The target is a putative pterin-4-alpha-carbinolamine dehydratase from Cyanophyceae.

Target sequence: MSELLSEASIKEKISSLTDWDKIGTSLRRTKKLENFVEAIAFVNKLVEPAEVANHHPDISISYNKVTINLTTHDAGGLTQKDFDLAKVISQIE

Starting nanobody (VHH), numbered sequentially along the chain: QVQLVESGGGLVQAGGSLRLSCAASGSTSDILYMGWYRQAPGKQRELVAAILDNGNLYYADSVKGRFTLSRDNAKNTVYLQMNSLKPEDTAVYYCNVIARGLYWGQGTQVTVSS

In silico complex, binder last:
């Protein structure tokens, strides 16, 4: 099992992520695209990084907005896997 | 800006080996993902192998045990060692990088004759 991060560690790690918020036991980011076509194109770019990480976000799409939630379900909260993938996703702008 | 140059493709008989290289240049700090994709004529592009900055490796089932991905961080280069090649591996192989955007190489042709 992946190890839950302490609150102090989470606070430190979140400070170096741009546009991610801690919401309960999850990391959340909402990205606004120009239109629905671009929103789908953005989501498709997340597939391979998530597969390579063997860690998959919850994704919702509302027209031109994509919301990404990351948590480690079997650990019941945030682990290093969440932050590693969040960092990669942040580069897909 | 990142520029990618693939090399090492060519014609090889079934059972043979090739080693592909993808050299990254330009603004190469913050490369967090490097992967190899391939596309055969009339088929969709598919992910073959990839590595994350944290060391996680991925191989498509069709190449596991035959292909090996490695990285030389000093040269900003990733290698794909392809052994036991089959005619089904014939495709153009593309390097892809995530580093403040998505970057693609020009592709290198791999042809495996029966």
């Amino acid at each position: 099992m992946s190890e839950l991060l302490s609150e102090a560690s989470i606070k430190e790690k979140i400070s170096s992520l741009t546009d991610w918020d801690k919401i309960g036991t999850s990391l959340r980011r909402t990205k606004k695209l120009e239109n629905f076509v671009e929103a789908i194109a953005f989501v498709n770019k997340l597939v391979e990084p998530a597969e390579v990480a063997n860690h998959h976000p919850d994704i919702s799409i509302s027209y031109n907005k994509v919301t990404i939630n990351l948590t480690t379900h079997d650990a019941g909260g945030l682990t290093q896997k969440d932050f590693d993938l969040a960092k990669v996703i942040s580069q897909i702008e | 800006q990142v520029q990618l140059v693939e090399s090492g493709g060519g014609l090889v008989q079934a059972g043979g080996s090739l080693r592909l290289s993808c050299a990254a240049s330009g603004s190469t700090s913050d490369i967090l993902y490097m992967g190899w994709y391939r596309q055969a004529p009339g088929k969709q592009r598919e992910l073959v192998a990839a590595i994350l900055d944290n060391g996680n490796l991925y191989y498509a089932d069709s190449v596991k045990g035959r292909f090996t991905l490695s990285r030389d961080n000093a040269k900003n280069t990733v290698y794909l060692q392809m052994n036991s090649l089959k005619p089904e591996d014939t495709a153009v192989y593309y390097c892809n990088v995530i580093a403040r955007g998505l970057y693609w190489g020009q592709g290198t042709q791999v042809t495996v004759s029966s």

All structures here are predicted, and every binding outcome is computed from them rather than measured.

## Mutant 1: N56S

N56S, in the binder's CDR2, scores about level with the starting design, which remains the current lead. Asn56 hydrogen-bonds to the backbone of target Ala53, whereas the shorter serine only grazes target Val52. That hydrogen bond therefore seems to contribute little.

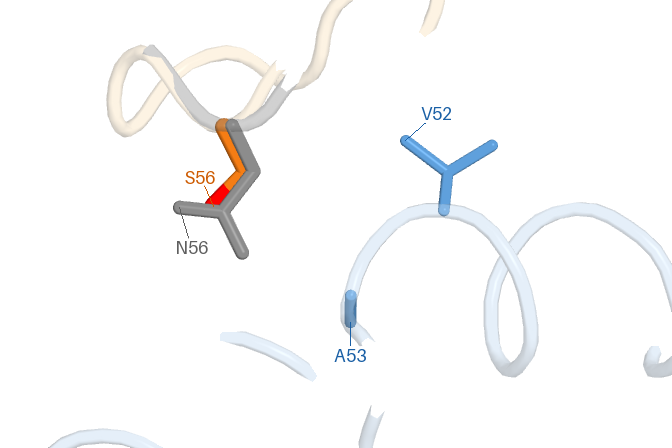
N56S beside target Val52 and Ala53, with the old side chain in gray, the new one in orange and target residues in blue. In every panel, a dashed line is a polar contact in that particular model; some don't hold up in repeat predictions, and the text doesn't count them.

## Mutant 2: L102M

L102M, in CDR3, is predicted to strengthen binding and becomes the current lead. Both leucine and methionine rest against target Lys45, so the contacts alone do not explain the gain. The flexible, unbranched methionine may fit better along the lysine's hydrocarbon stem.

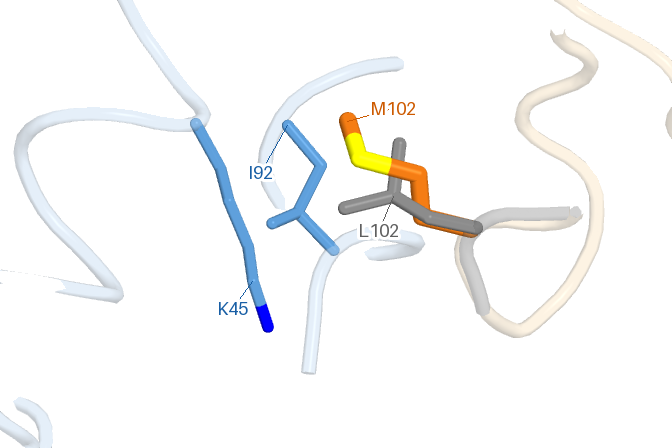
L102M with target Lys45 and Ile92.

## Mutant 3: N56S

Tried again with Met102 in place, N56S leaves predicted binding essentially unchanged and is not kept. It once more trades the hydrogen bond to target Ala53 for a glancing contact with target Val52.

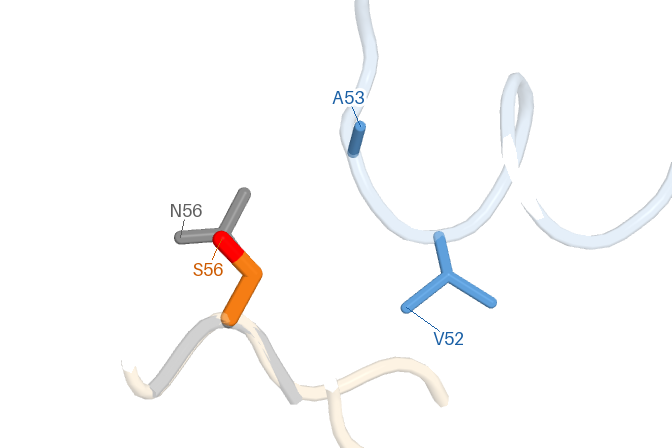
N56S near target Val52 and Ala53.

## Mutant 4: I98M

The CDR3 change I98M scores far below the current lead. Ile98 sits against target Gln91 and Ile92, but with methionine the nanobody cannot be placed reliably. Since both residues are hydrophobic and similar in size, isoleucine's branched shape probably matters.

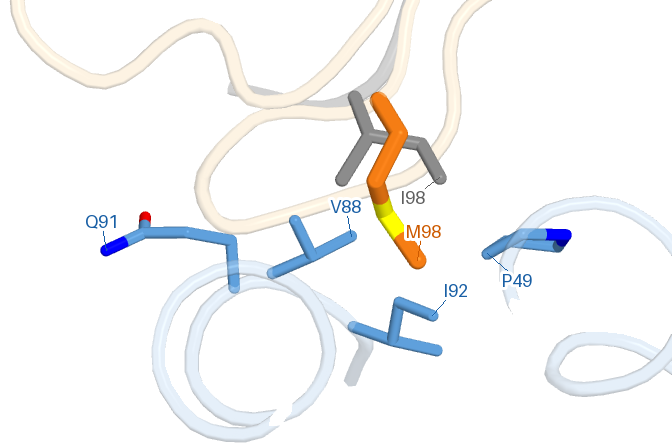
I98M overlaid on the earlier pose, with target Pro49, Val88, Gln91 and Ile92.

## Mutant 5: A50W

A50W, in CDR2, is predicted to impair binding severely. The binder's Ala50 touches target Val52 with a side chain that is just a methyl group, and the tryptophan mutant yields no convincing complex. There may simply be no room for an indole ring.

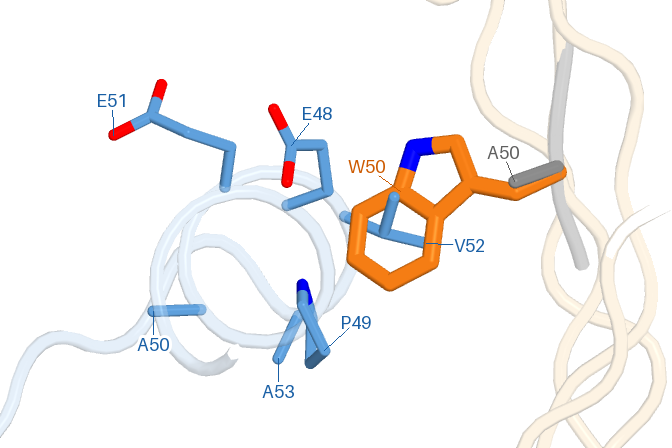
A50W superimposed on the earlier pose, with the target stretch from Glu48 to Ala53.

## Mutant 6: L52Y

With L52Y, also in CDR2, the nanobody underperforms the current lead by a wide margin in silico. Binder Leu52 lies against target Val52 and Ala53, while tyrosine leaves the binding mode uncertain. This small nonpolar patch plausibly cannot accommodate a long, rigid ring with a polar tip.

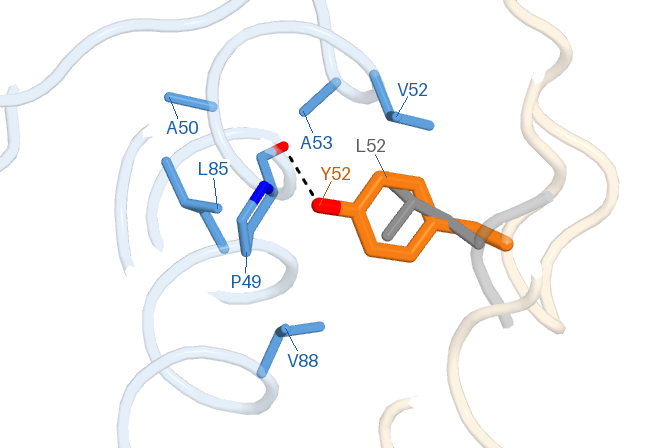
L52Y among target residues including Pro49, Val52, Ala53, Leu85 and Val88.

## Mutant 7: L52V

L52V is predicted to weaken binding. Valine still reaches target Val52 and Ala53, but binder Asn54 loses its hydrogen bond and packing with target Asp84, and binder Leu32 parts from target Gln91. A new backbone hydrogen bond from binder Gly101 to Gln91 does not compensate. The shorter side chain may shift how the whole nanobody sits, so it pays to look beyond the changed residue.

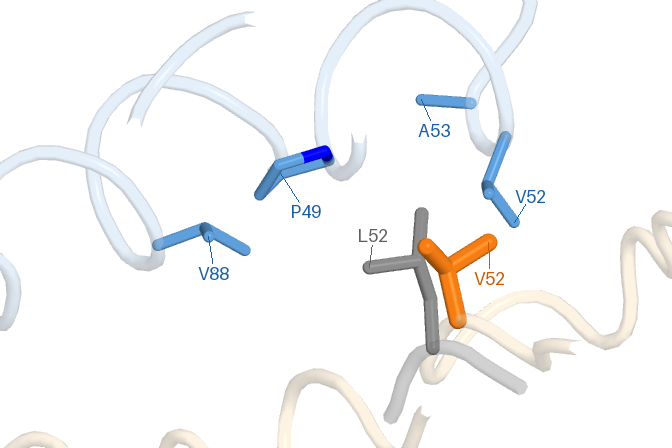
L52V with target Pro49, Val52, Ala53 and Val88.

## Mutant 8: Y33D

In CDR1, Y33D scores far below the current lead. Tyr33 covers Glu48, Pro49 and Val52 on a target helix, and no dependable pose emerges with aspartate. Likely causes are the loss of the broad ring and a negative charge brought close to Glu48.

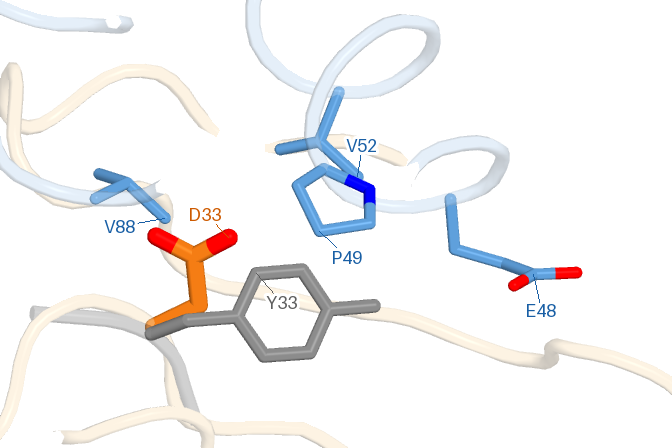
Y33D laid over the earlier pose, with target Glu48, Pro49, Val52 and Val88.

## Mutant 9: L32R

The neighbouring CDR1 change, L32R, is predicted to weaken binding greatly. Leu32 meets target Lys87, Val88 and Gln91. Arginine keeps Val88 and Gln91 but leaves Lys87, and the salt bridge from binder Asp53 to that lysine also disappears. Repulsion between the arginine and Lys87 is a reasonable explanation.

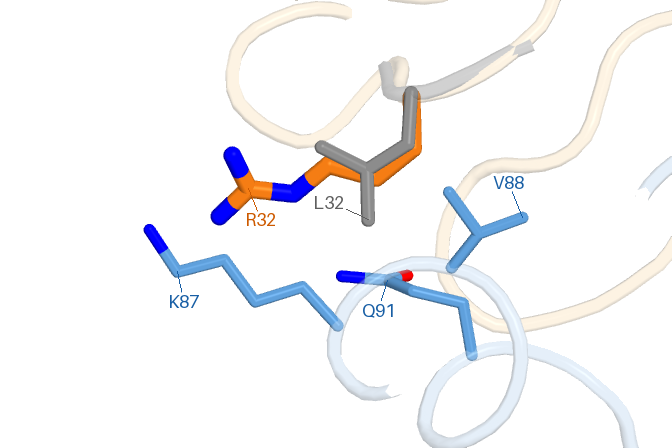
L32R facing target Lys87, Val88 and Gln91.

## Mutant 10: L32K

L32K underperforms heavily in silico. Like arginine, lysine retains target Val88 and Gln91 and loses Lys87, but this time the binder's Asp53 salt bridge is not lost. The shared problem thus appears to be a positive side chain replacing leucine next to Lys87, more than the fate of the bridge.

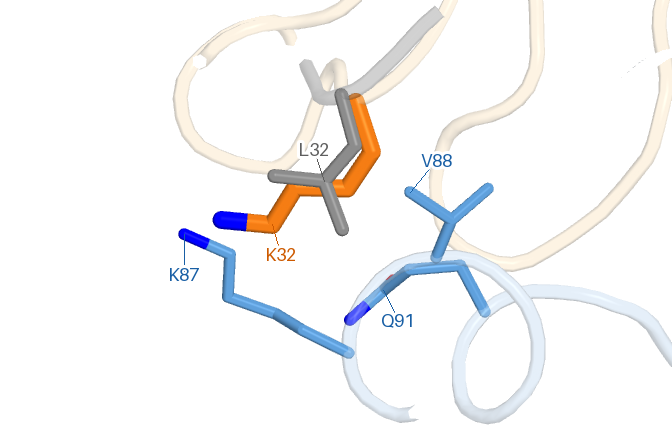
L32K facing target Lys87, Val88 and Gln91.

## Mutant 11: I98S

I98S is predicted to impair binding sharply. Small, polar serine replaces the side chain that nestles against target Gln91 and Ile92, and the resulting complex is too uncertain to interpret. Together with I98M, this suggests that the site needs both nonpolar bulk and a particular shape.

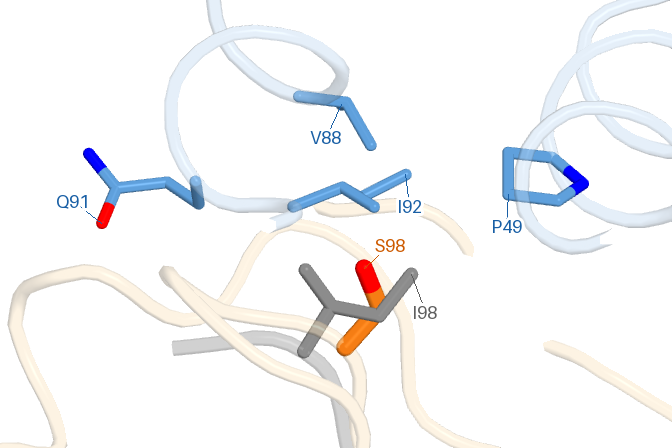
I98S overlaid on the earlier pose, with target Pro49, Val88, Gln91 and Ile92.

## Mutant 12: L52S

The L52S mutant scores far below the current lead. It has no trustworthy placement on the target, and serine presumably offers too little nonpolar surface to replace leucine against target Val52 and Ala53. That fits the milder loss with valine, which keeps more of this surface.

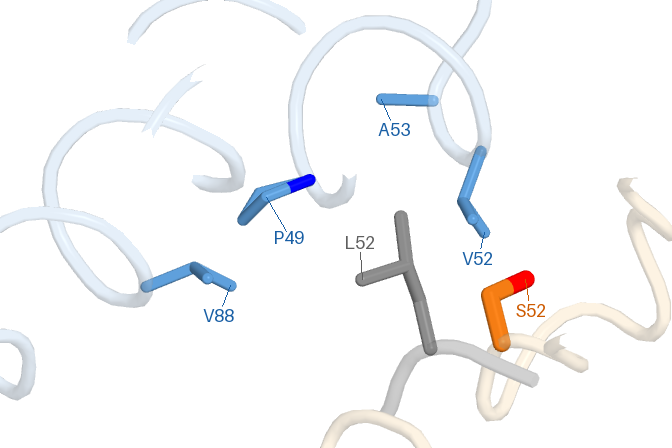
L52S beside target Pro49, Val52, Ala53 and Val88.

## Mutant 13: Y33H

Y33H greatly weakens predicted binding. Tyrosine's packing against target Glu48, Pro49 and Val52 gives way to a poorly defined complex. Histidine is aromatic and not negatively charged, so what it shares with aspartate, being smaller and more polar than tyrosine, may explain both results.

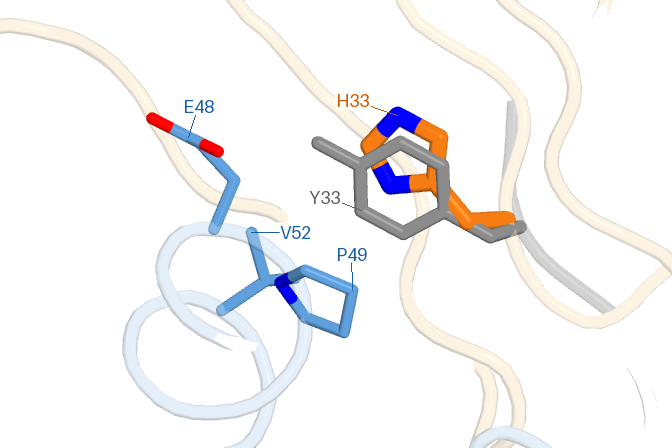
Y33H superimposed on the earlier pose, with target Glu48, Pro49 and Val52.

## Mutant 14: G101L

G101L, in CDR3, substantially underperforms the current lead in silico. Gly101 forms a main-chain hydrogen bond with the backbone of target Gln91, whereas leucine merely brushes target Lys45.

The wider interface rearranges too. Binder Tyr37 gains a hydrogen bond to target Glu48, binder Arg100 gains a backbone one to target Glu93, and binder Leu52 reaches target Pro49. Meanwhile, binder Leu32, Tyr33 and Leu47 lose contact with target Lys87, Pro49 and Glu48, respectively. Glycine may permit a loop shape that leucine cannot adopt, and the new hydrogen bonds do not offset the disruption.

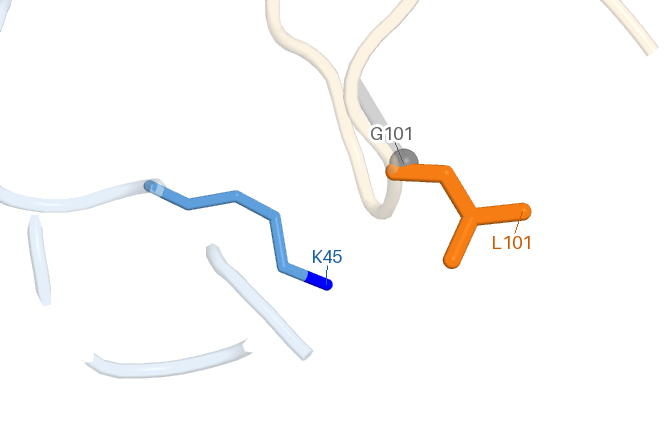
G101L near target Lys45, with the old binder laid onto the new pose.

## Mutant 15: Y58G

Y58G, in CDR2, is predicted to improve binding and joins L102M in the current lead. Tyr58 leans on target Val52, which glycine scarcely reaches. Binder Leu32 also loses target Gln91, binder Ala50 loses target Val52, and the salt bridge between binder Asp53 and target Lys87 goes. These losses do not account for the gain, although removing the ring might let the remaining interface settle more comfortably.

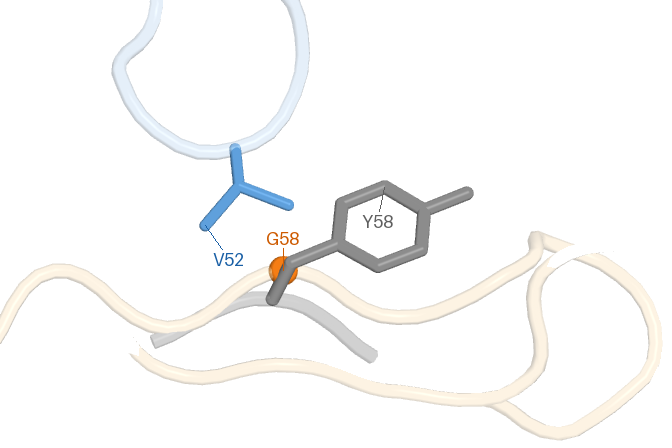
Y58G next to target Val52.

## Mutant 16: L52D

L52D scores far below the current lead and is not kept. Leucine packs against target Val52 and Ala53, while aspartate gives no credible bound arrangement. Burying a carboxylate against these nonpolar residues would probably cost it its surrounding water without supplying a partner.

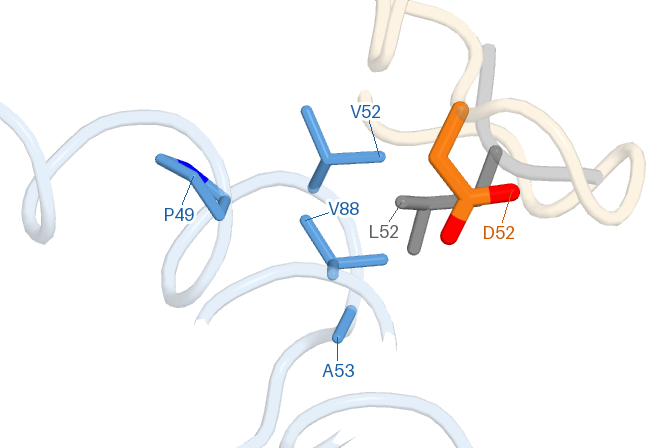
L52D with target Pro49, Val52, Ala53 and Val88.

## The final design

The best design overall is L102M+Y58G. It scores far above the starting nanobody, and its interface is predicted with moderate confidence.

Final sequence: QVQLVESGGGLVQAGGSLRLSCAASGSTSDILYMGWYRQAPGKQRELVAAILDNGNLGYADSVKGRFTLSRDNAKNTVYLQMNSLKPEDTAVYYCNVIARGMYWGQGTQVTVSS

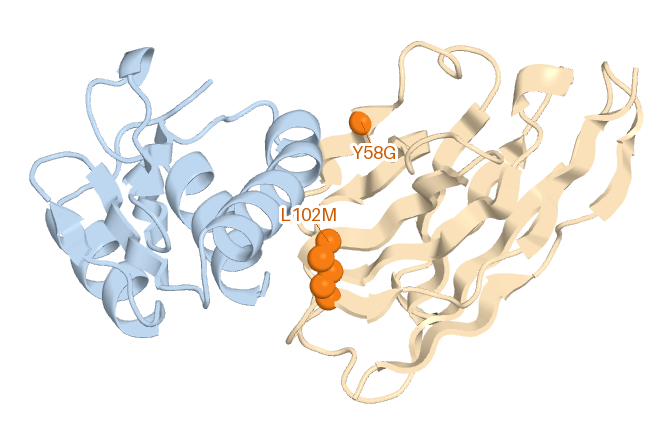
The whole final complex, with the target pale blue, the binder pale orange and the L102M+Y58G changes as orange spheres.

## What this target wants

The predictions favor closely fitted, largely nonpolar side chains against the target's helices. Binder Leu32 covers target Lys87 and Val88, binder Tyr33 covers target Pro49 and Val52, binder Leu52 meets target Val52 and Ala53, and binder Ile98 meets target Val88, Gln91 and Ile92. Every replacement tried at these positions scores lower, which argues for leucines at 32 and 52, a large aromatic ring at 33 and a branched hydrophobe at 98.

Around this core, framework Tyr37 and Leu47 lie against target Glu48, and binder Asn54 hydrogen-bonds to target Asp84, though none of them is tested directly. On the binder, the predictions prefer methionine to leucine at 102 and glycine to tyrosine at 58, and accept either asparagine or serine at 56. They disfavor a positive charge at 32, smaller polar residues at 33, 52 or 98, and added bulk at Ala50, Leu52 or Gly101.